# Nanobody against a bacterial cyclic nucleotide-binding domain: mutation rounds at one site

This site asks a binder to do two things at close quarters. One part of it is crowded with acidic side chains, which call for positive charge. Next to that lie small greasy residues, which call for snug nonpolar contact, and arginines sit nearby with the opposite charge preference. A side chain that suits one part can be a poor fit a few ångströms away.

The target is a cyclic nucleotide-binding domain-containing protein from bacteria, and the binder is a nanobody (VHH). All structures and binding effects described here come from computation; nothing has been measured in a laboratory. Numbering is sequential along each chain shown, not a standard antibody scheme.

Target sequence: MSELARIETVVFLQSVDVFSYCKAEEVLRIAAIAQERSVAAGEKIYSANEPAEAMFCVVRGSVKVEPGNGETKIVGPLATFGGVDILRSRLRTTSATAETDTLLLAIESDDLFDLLSNNIEIVKALFRHLIERFQHE

Starting nanobody: QVQLQESGGGLVQPGGSLRLSCAASGFTEPISVARWYRQAPGEEREFVAFILIELGITNYADSVKGRFTISRDNGKNTLYLQMNSLKPEDTAVYFCVAKSFTTPPSWGQGTQVTVSS

In silico complex, binder last:
């Protein structure tokens, strides 16, 4: 059974930075393709050089992201990981492992892209987020 | 246990039509996303159609746009792929895939579609 109600999922996703320029109805669509995943402490979420098939949002817990040759990052609630790979390389450039018992929302790349291809407003919102980041350099 | 069973495949002449069905069972929550894929011998699986069920949002591969329609049965967990104006290039095993908020994507066993004159 799910831990999150639909409303909780939507409210959570509204707080995720990547979706900050999405309207409520657009977040509802993103929530509709999302999948809840529980991952036990120490469990690997993905490994470097695997096909990148999803991005993830941390609802609860923490995830260690290891670039293989560089800084290890700890990702906690409201943060996302794995999104760059599905947009850029289609292969994982990092490995991700749950540090604690962790609750994630997974957004599969195929579902996201199919949603985007039928919803230009979400695409515009994602671009606004990226443009805002560049302007605050 | 989630199970998907495709049916409705067969042999058809070019220009003909077929309707594939996918009967889903074992989901404890509503199906959220469903897809059809196809795979011809010696090739990788190819996306065919997508539906976000609650909102009725669909998407299609360019090769089937205007000819294929994904839909579902109100009141039952059955998904459909209506295939019109079939071409020899549509010959493949067709797979149904479905998921829910808590259930990862599950695949059916596939149904053979052969388009030949």

In the starting model, binder R35 (CDR1) forms salt bridges with target D111 and D114, and binder K99 (CDR3) does so with E108 and D111. Binder V33 (CDR1) and L52 (CDR2) cover target I33. Binder F101 (CDR3) sits among S2, L4, A34, Q35, E36 and L105, while binder E54 (CDR2) pairs with target R6. Each round below mutates the best design so far.

Round 1 tests F101G in CDR3. The modelled interaction gets much weaker. F101 had filled a mostly nonpolar pocket around target L4, A34 and L105, and its backbone paired with that of E36. Glycine has no side chain to fill that space, which probably explains the drop, though the model gives no dependable placement for G101. The best design so far is still the start.

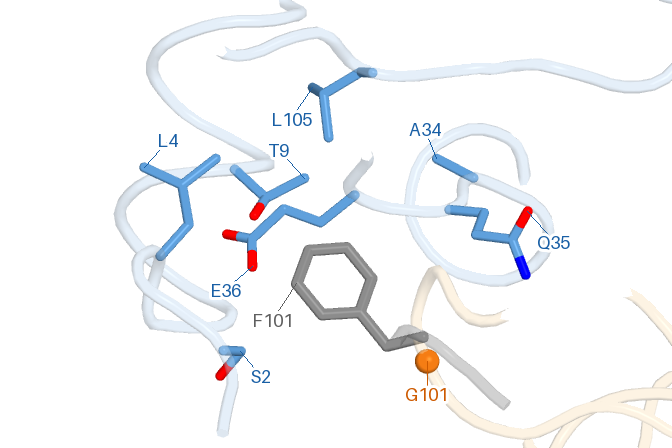
F101G laid onto the earlier design's pose, with the old side chain in gray, the new one in orange and target residues including L4, A34, E36 and L105 in blue. In every panel, a dashed line is a polar contact in that particular model; the text goes by what most predictions agree on, which may be fewer bonds.

Round 2 combines E54D in CDR2 with F101R in CDR3. The pair is disfavored by the calculation, by a plain margin. D54 keeps the salt bridge to target R6. R101 gives up the greasy contacts of F101 for hydrogen bonds to S2 and the backbone of L4 and a salt bridge with E36, but it also lies close to R6, where two positive charges would repel. That may contribute, yet the round cannot separate the two mutations. Neither is kept.

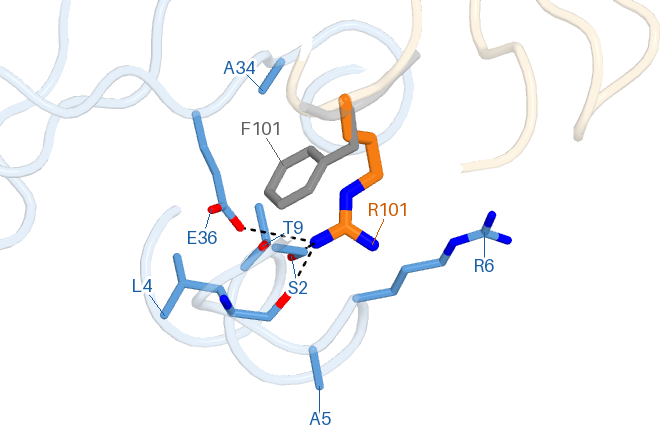
F101R beside target residues S2, L4, R6 and E36.

Round 3 tries N59D in CDR2. This is expected to reduce affinity sharply. The N59 side chain hydrogen-bonds to target D114 and S117. Aspartate is almost the same size but negatively charged, so repulsion from D114 is the likely problem; the model finds no reliable pose for it. N59 stays.

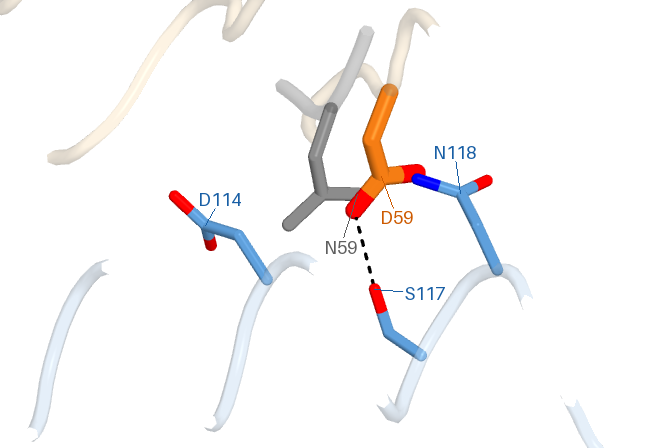
N59D next to target residues D114, S117 and N118.

Round 4 pairs R35Y in CDR1 with E54S in CDR2. The modelled interaction is far weaker. R35 had bridged D111 and D114 and bonded to the backbone of D110, while E54 had paired with target R6. Both replacements are uncharged, so both ionic contacts would be lost, but neither new residue is placed with confidence and the round does not show which change costs more. Both are dropped.

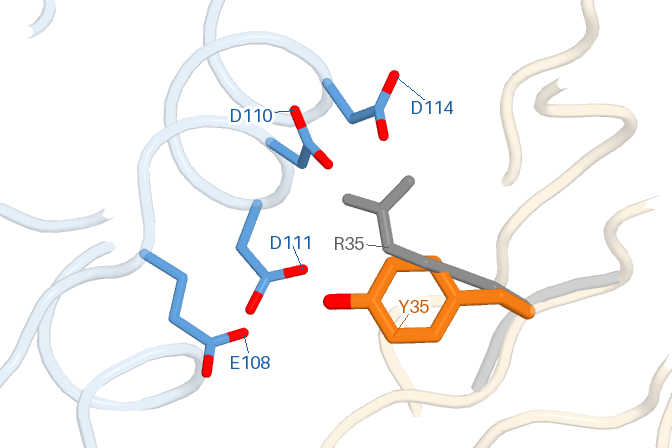
R35Y laid onto the earlier design's pose, near target residues E108, D110, D111 and D114.

Round 5 brings F101R together with P105R, both in CDR3. The calculation favors this pair, and it becomes the best design so far. P105 had only rested against target E108; R105 adds salt bridges with E108, D110 and D111, a natural match of positive charge to an acidic cluster. R101 again bonds to S2 and the backbone of L4 and keeps the backbone pairing with E36. The gain belongs to the pair, since neither mutation is tested alone here.

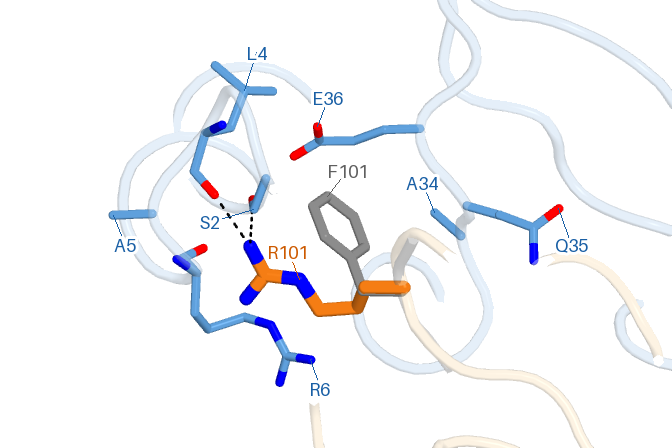
F101R near target residues S2, L4, R6 and E36.

Round 6 changes S100I in CDR3. The predicted effect is a large loss. Residue 100 keeps its backbone hydrogen bond to target Q35, so the direct contact does not explain the result. Elsewhere, V33 no longer touches target I33, Y37 loses its hydrogen bond to D110, and F50 loses D111. The bulkier isoleucine may disturb how the loops settle, but that is only an inference. S100 is retained.

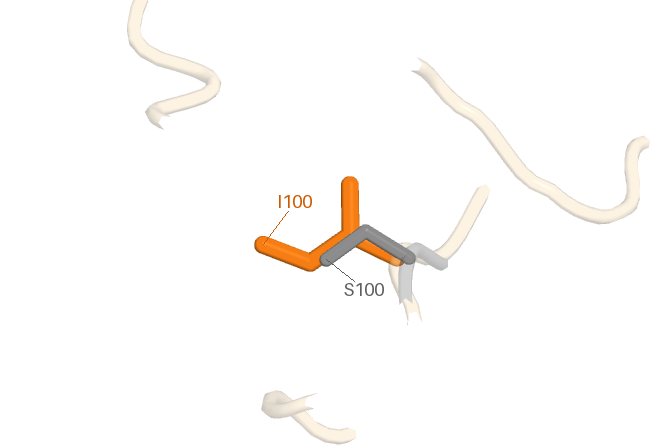
S100I in the binder, with no target residue close enough to be drawn.

Round 7 joins S32Y in CDR1 with P104N in CDR3. Together they are strongly disfavored by the calculation, despite new contacts. S32 had made only slight contact with target A32, whereas Y32 covers A32 and I33 and hydrogen-bonds to Q35 and the backbone of I33. N104 finds no lasting partner. Meanwhile V33 loses I33, F50 loses D111 and I57 loses N118. The large tyrosine may displace its neighbors, though the share of each mutation is unknown. Neither goes forward.

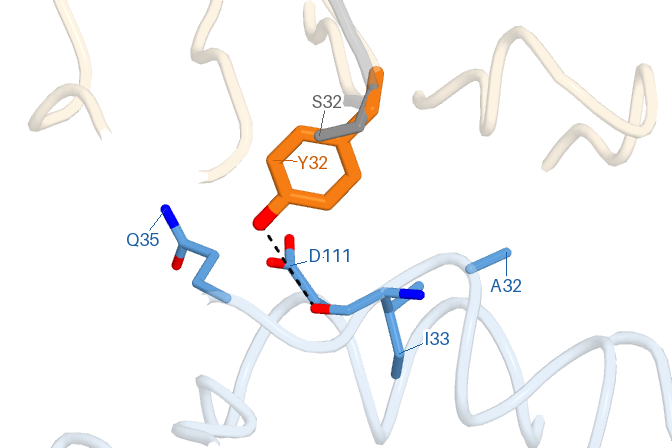
S32Y near target residues A32, I33, Q35 and D111.

Round 8 makes I57E in CDR2. The modelled interaction gets stronger, and the mutation is carried forward. I57 had lain against target R29 and N118, offering nothing to the arginine's charge. E57 still lies against R29 but now forms a salt bridge with it, plus a hydrogen bond to N119. Opposite charges meeting is the probable reason, and it appears to outweigh the loss of F50's contact with D111 and L52's with I33.

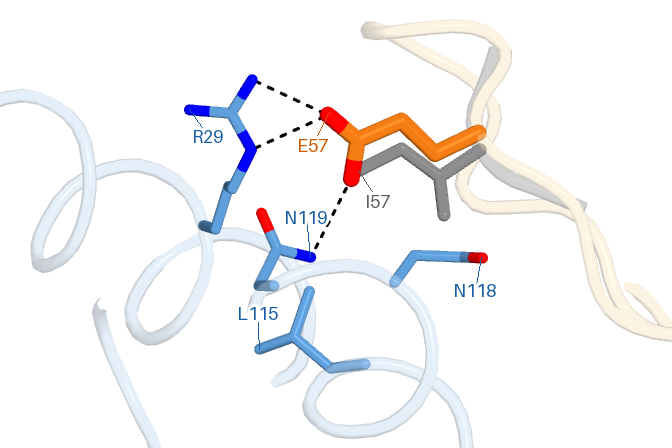
I57E beside target residues R29, L115, N118 and N119.

Round 9 swaps R105H in CDR3. Affinity is expected to fall heavily. R105 had bridged E108, D110 and D111; H105 keeps only hydrogen bonds to E108 and D111. R35 also loses its salt bridge with D110, and Y37 its hydrogen bond there. Histidine is shorter than arginine and mostly uncharged at neutral pH, so it probably answers the acidic cluster less well. R105 remains in the best design so far.

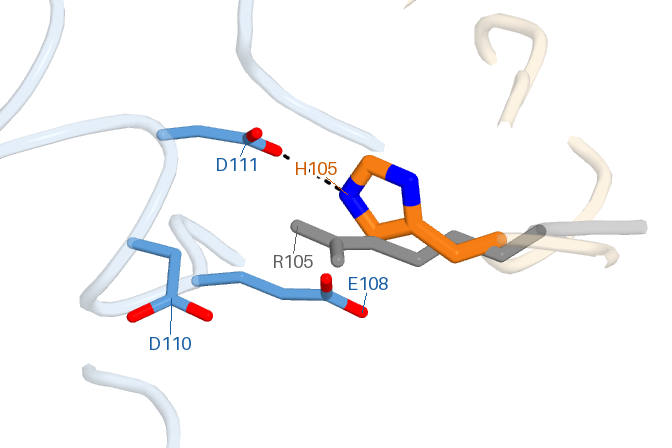
R105H facing target residues E108, D110 and D111.

Round 10 applies L52I and L55F, both in CDR2. The calculation favors the double mutant, which becomes the best design so far. L55 had touched only target R29, while F55 spreads over L28, R29 and A32. At position 52, contact moves from A32 to I33. The wider aromatic surface of F55 is a reasonable explanation, but this round alone cannot divide the credit.

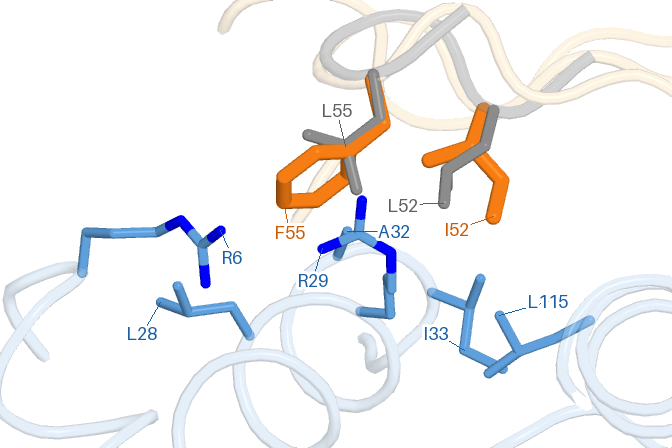
L52I and L55F over target residues L28, R29, A32 and I33.

Round 11 pairs F50Y in CDR2 with R105N in CDR3. The result is a much weaker modelled interaction. N105 keeps a hydrogen bond to E108 but none of R105's salt bridges, and Y50 touches D114 without D111. N59 also loses its hydrogen bond to D114. Loss of the positive charge at 105 likely matters, although the contribution of F50Y stays unresolved. Both mutations are set aside.

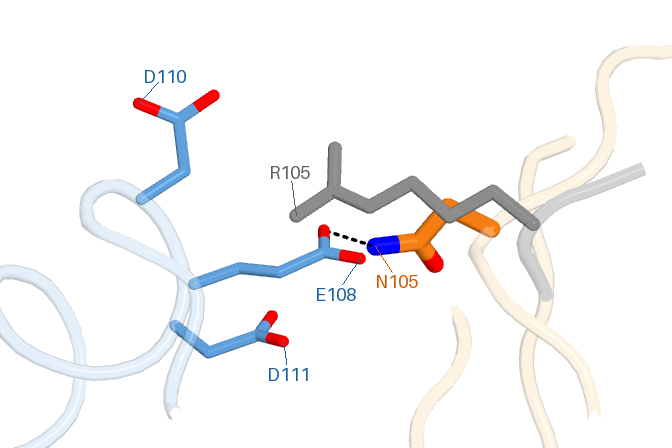
R105N near target residues E108, D110 and D111.

Round 12 introduces R101Y and R105K in CDR3. The calculation sees essentially no change. K105 preserves the salt bridges with E108, D110 and D111, as expected of another long, positive side chain. Y101 trades R101's polar contacts and its salt bridge with E36 for packing against S2, T9, A34, E36 and L105, plus a hydrogen bond to T9. With no predicted gain, the best design so far keeps both arginines.

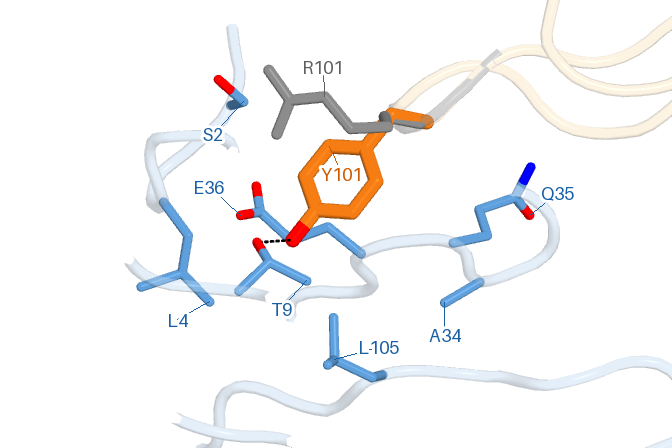
R101Y among target residues S2, T9, A34, E36 and L105.

Round 13 reverts one position, I52L, with F55 in place. Predicted affinity is practically unchanged. L52 touches target A32 where I52 touched I33, and small gains and losses nearby seem to balance. The two side chains are equally greasy and similar in size. Since isoleucine is not needed here, the gain of round 10 points mainly to F55. I52 stays in the best design so far.

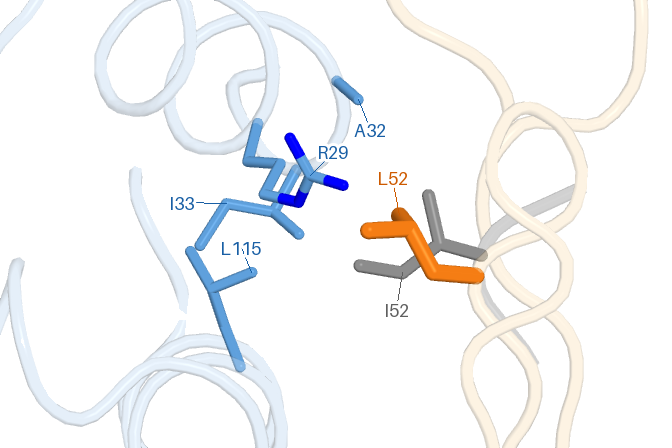
I52L near target residues R29, A32, I33 and L115.

Round 14 replaces R35L in CDR1. The mutation is strongly disfavored by the calculation. R35 had formed salt bridges with D110, D111 and D114 and bonded to the backbone of D110. Leucine carries no charge to offer three aspartates, which likely accounts for the loss, and the model cannot place it with certainty. R35 is kept.

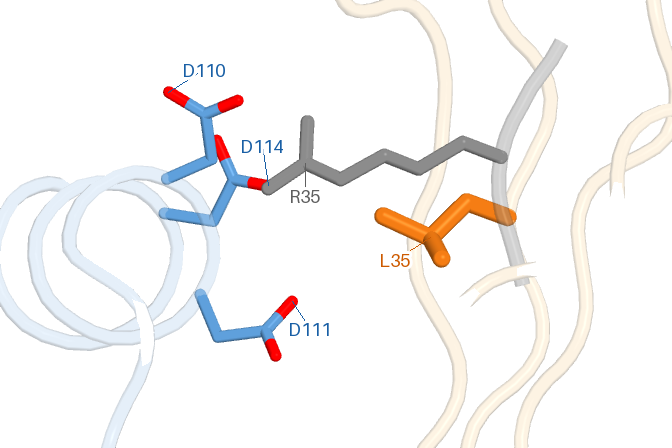
R35L facing target residues D110, D111 and D114.

Round 15 couples V33G in CDR1 with K99R in CDR3. The modelled interaction weakens plainly. G33 loses the nonpolar contact with target I33. R99 keeps a salt bridge with D111 but loses the one with E108 and the hydrogen bond to the backbone of I33. Less greasy cover on I33 is one plausible cause, but the two effects are not separated. V33 and K99 both remain.

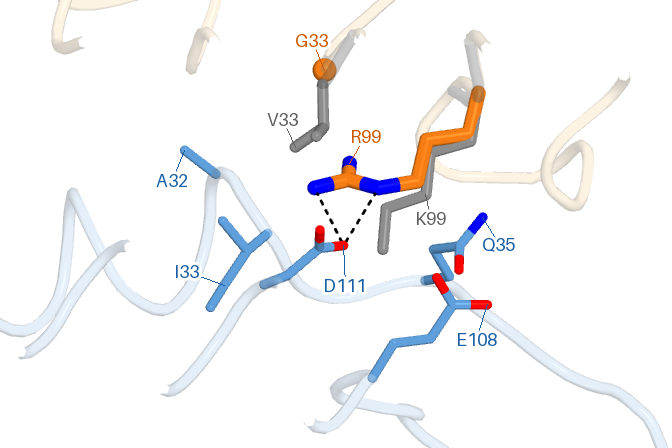
V33G and K99R near target residues I33, Q35, E108 and D111.

Round 16 tests S32T in CDR1. It makes no real difference to the prediction. Serine and threonine are both small and polar, and each only grazes target A32. The best design so far therefore keeps S32.

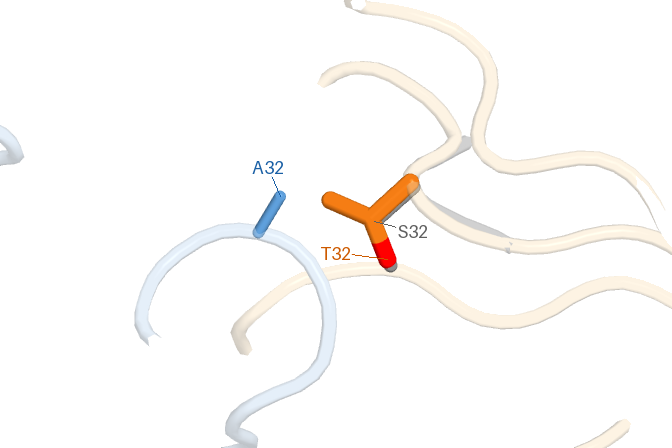
S32T beside target residue A32.

The overall best is the design from round 10, which carries F101R, P105R, I57E, L52I and L55F. Its modelled interaction is far stronger than that of the start, and its pose is predicted with confidence.

Final nanobody: QVQLQESGGGLVQPGGSLRLSCAASGFTEPISVARWYRQAPGEEREFVAFIIIEFGETNYADSVKGRFTISRDNGKNTLYLQMNSLKPEDTAVYFCVAKSRTTPRSWGQGTQVTVSS

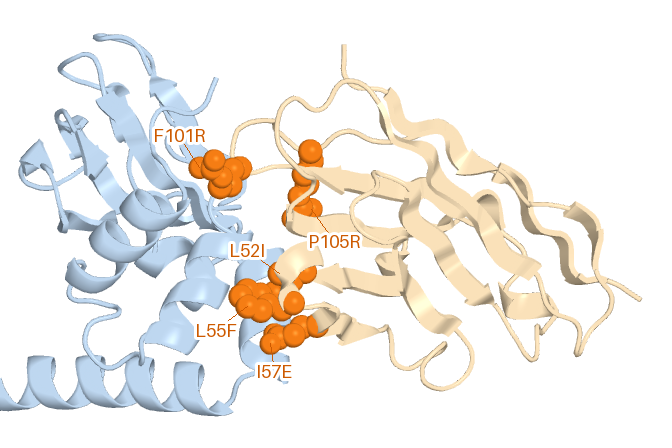
The whole final complex, with the target in pale blue, the binder in pale orange and the mutated side chains as orange spheres.

What this target wants, as far as the predictions go, is positive charge facing E108, D110, D111 and D114. Position 35 favors arginine, and neither leucine nor, in a double mutant, tyrosine replaces it. Position 105 favors a long, positive side chain: arginine or lysine, not histidine, and probably not asparagine. Position 59 favors neutral asparagine over aspartate.

Around R29 the preference reverses. Glutamate at 57 pairs with it, and a broad aromatic at 55 covers it along with L28 and A32. Position 52 accepts leucine or isoleucine. Position 101 needs a substantial side chain; arginine and tyrosine come out level in the pairs tested, while glycine does badly.

Small residues suit positions 32 and 100, although the evidence against tyrosine at 32 comes from a double mutant. V33, F50, E54 and K99 are best left alone for now, because their mutations were tested only in combination. The main things to avoid are acid near D114, loss of charge at 35 or 105, and bulk at 100, even where the direct contacts look intact.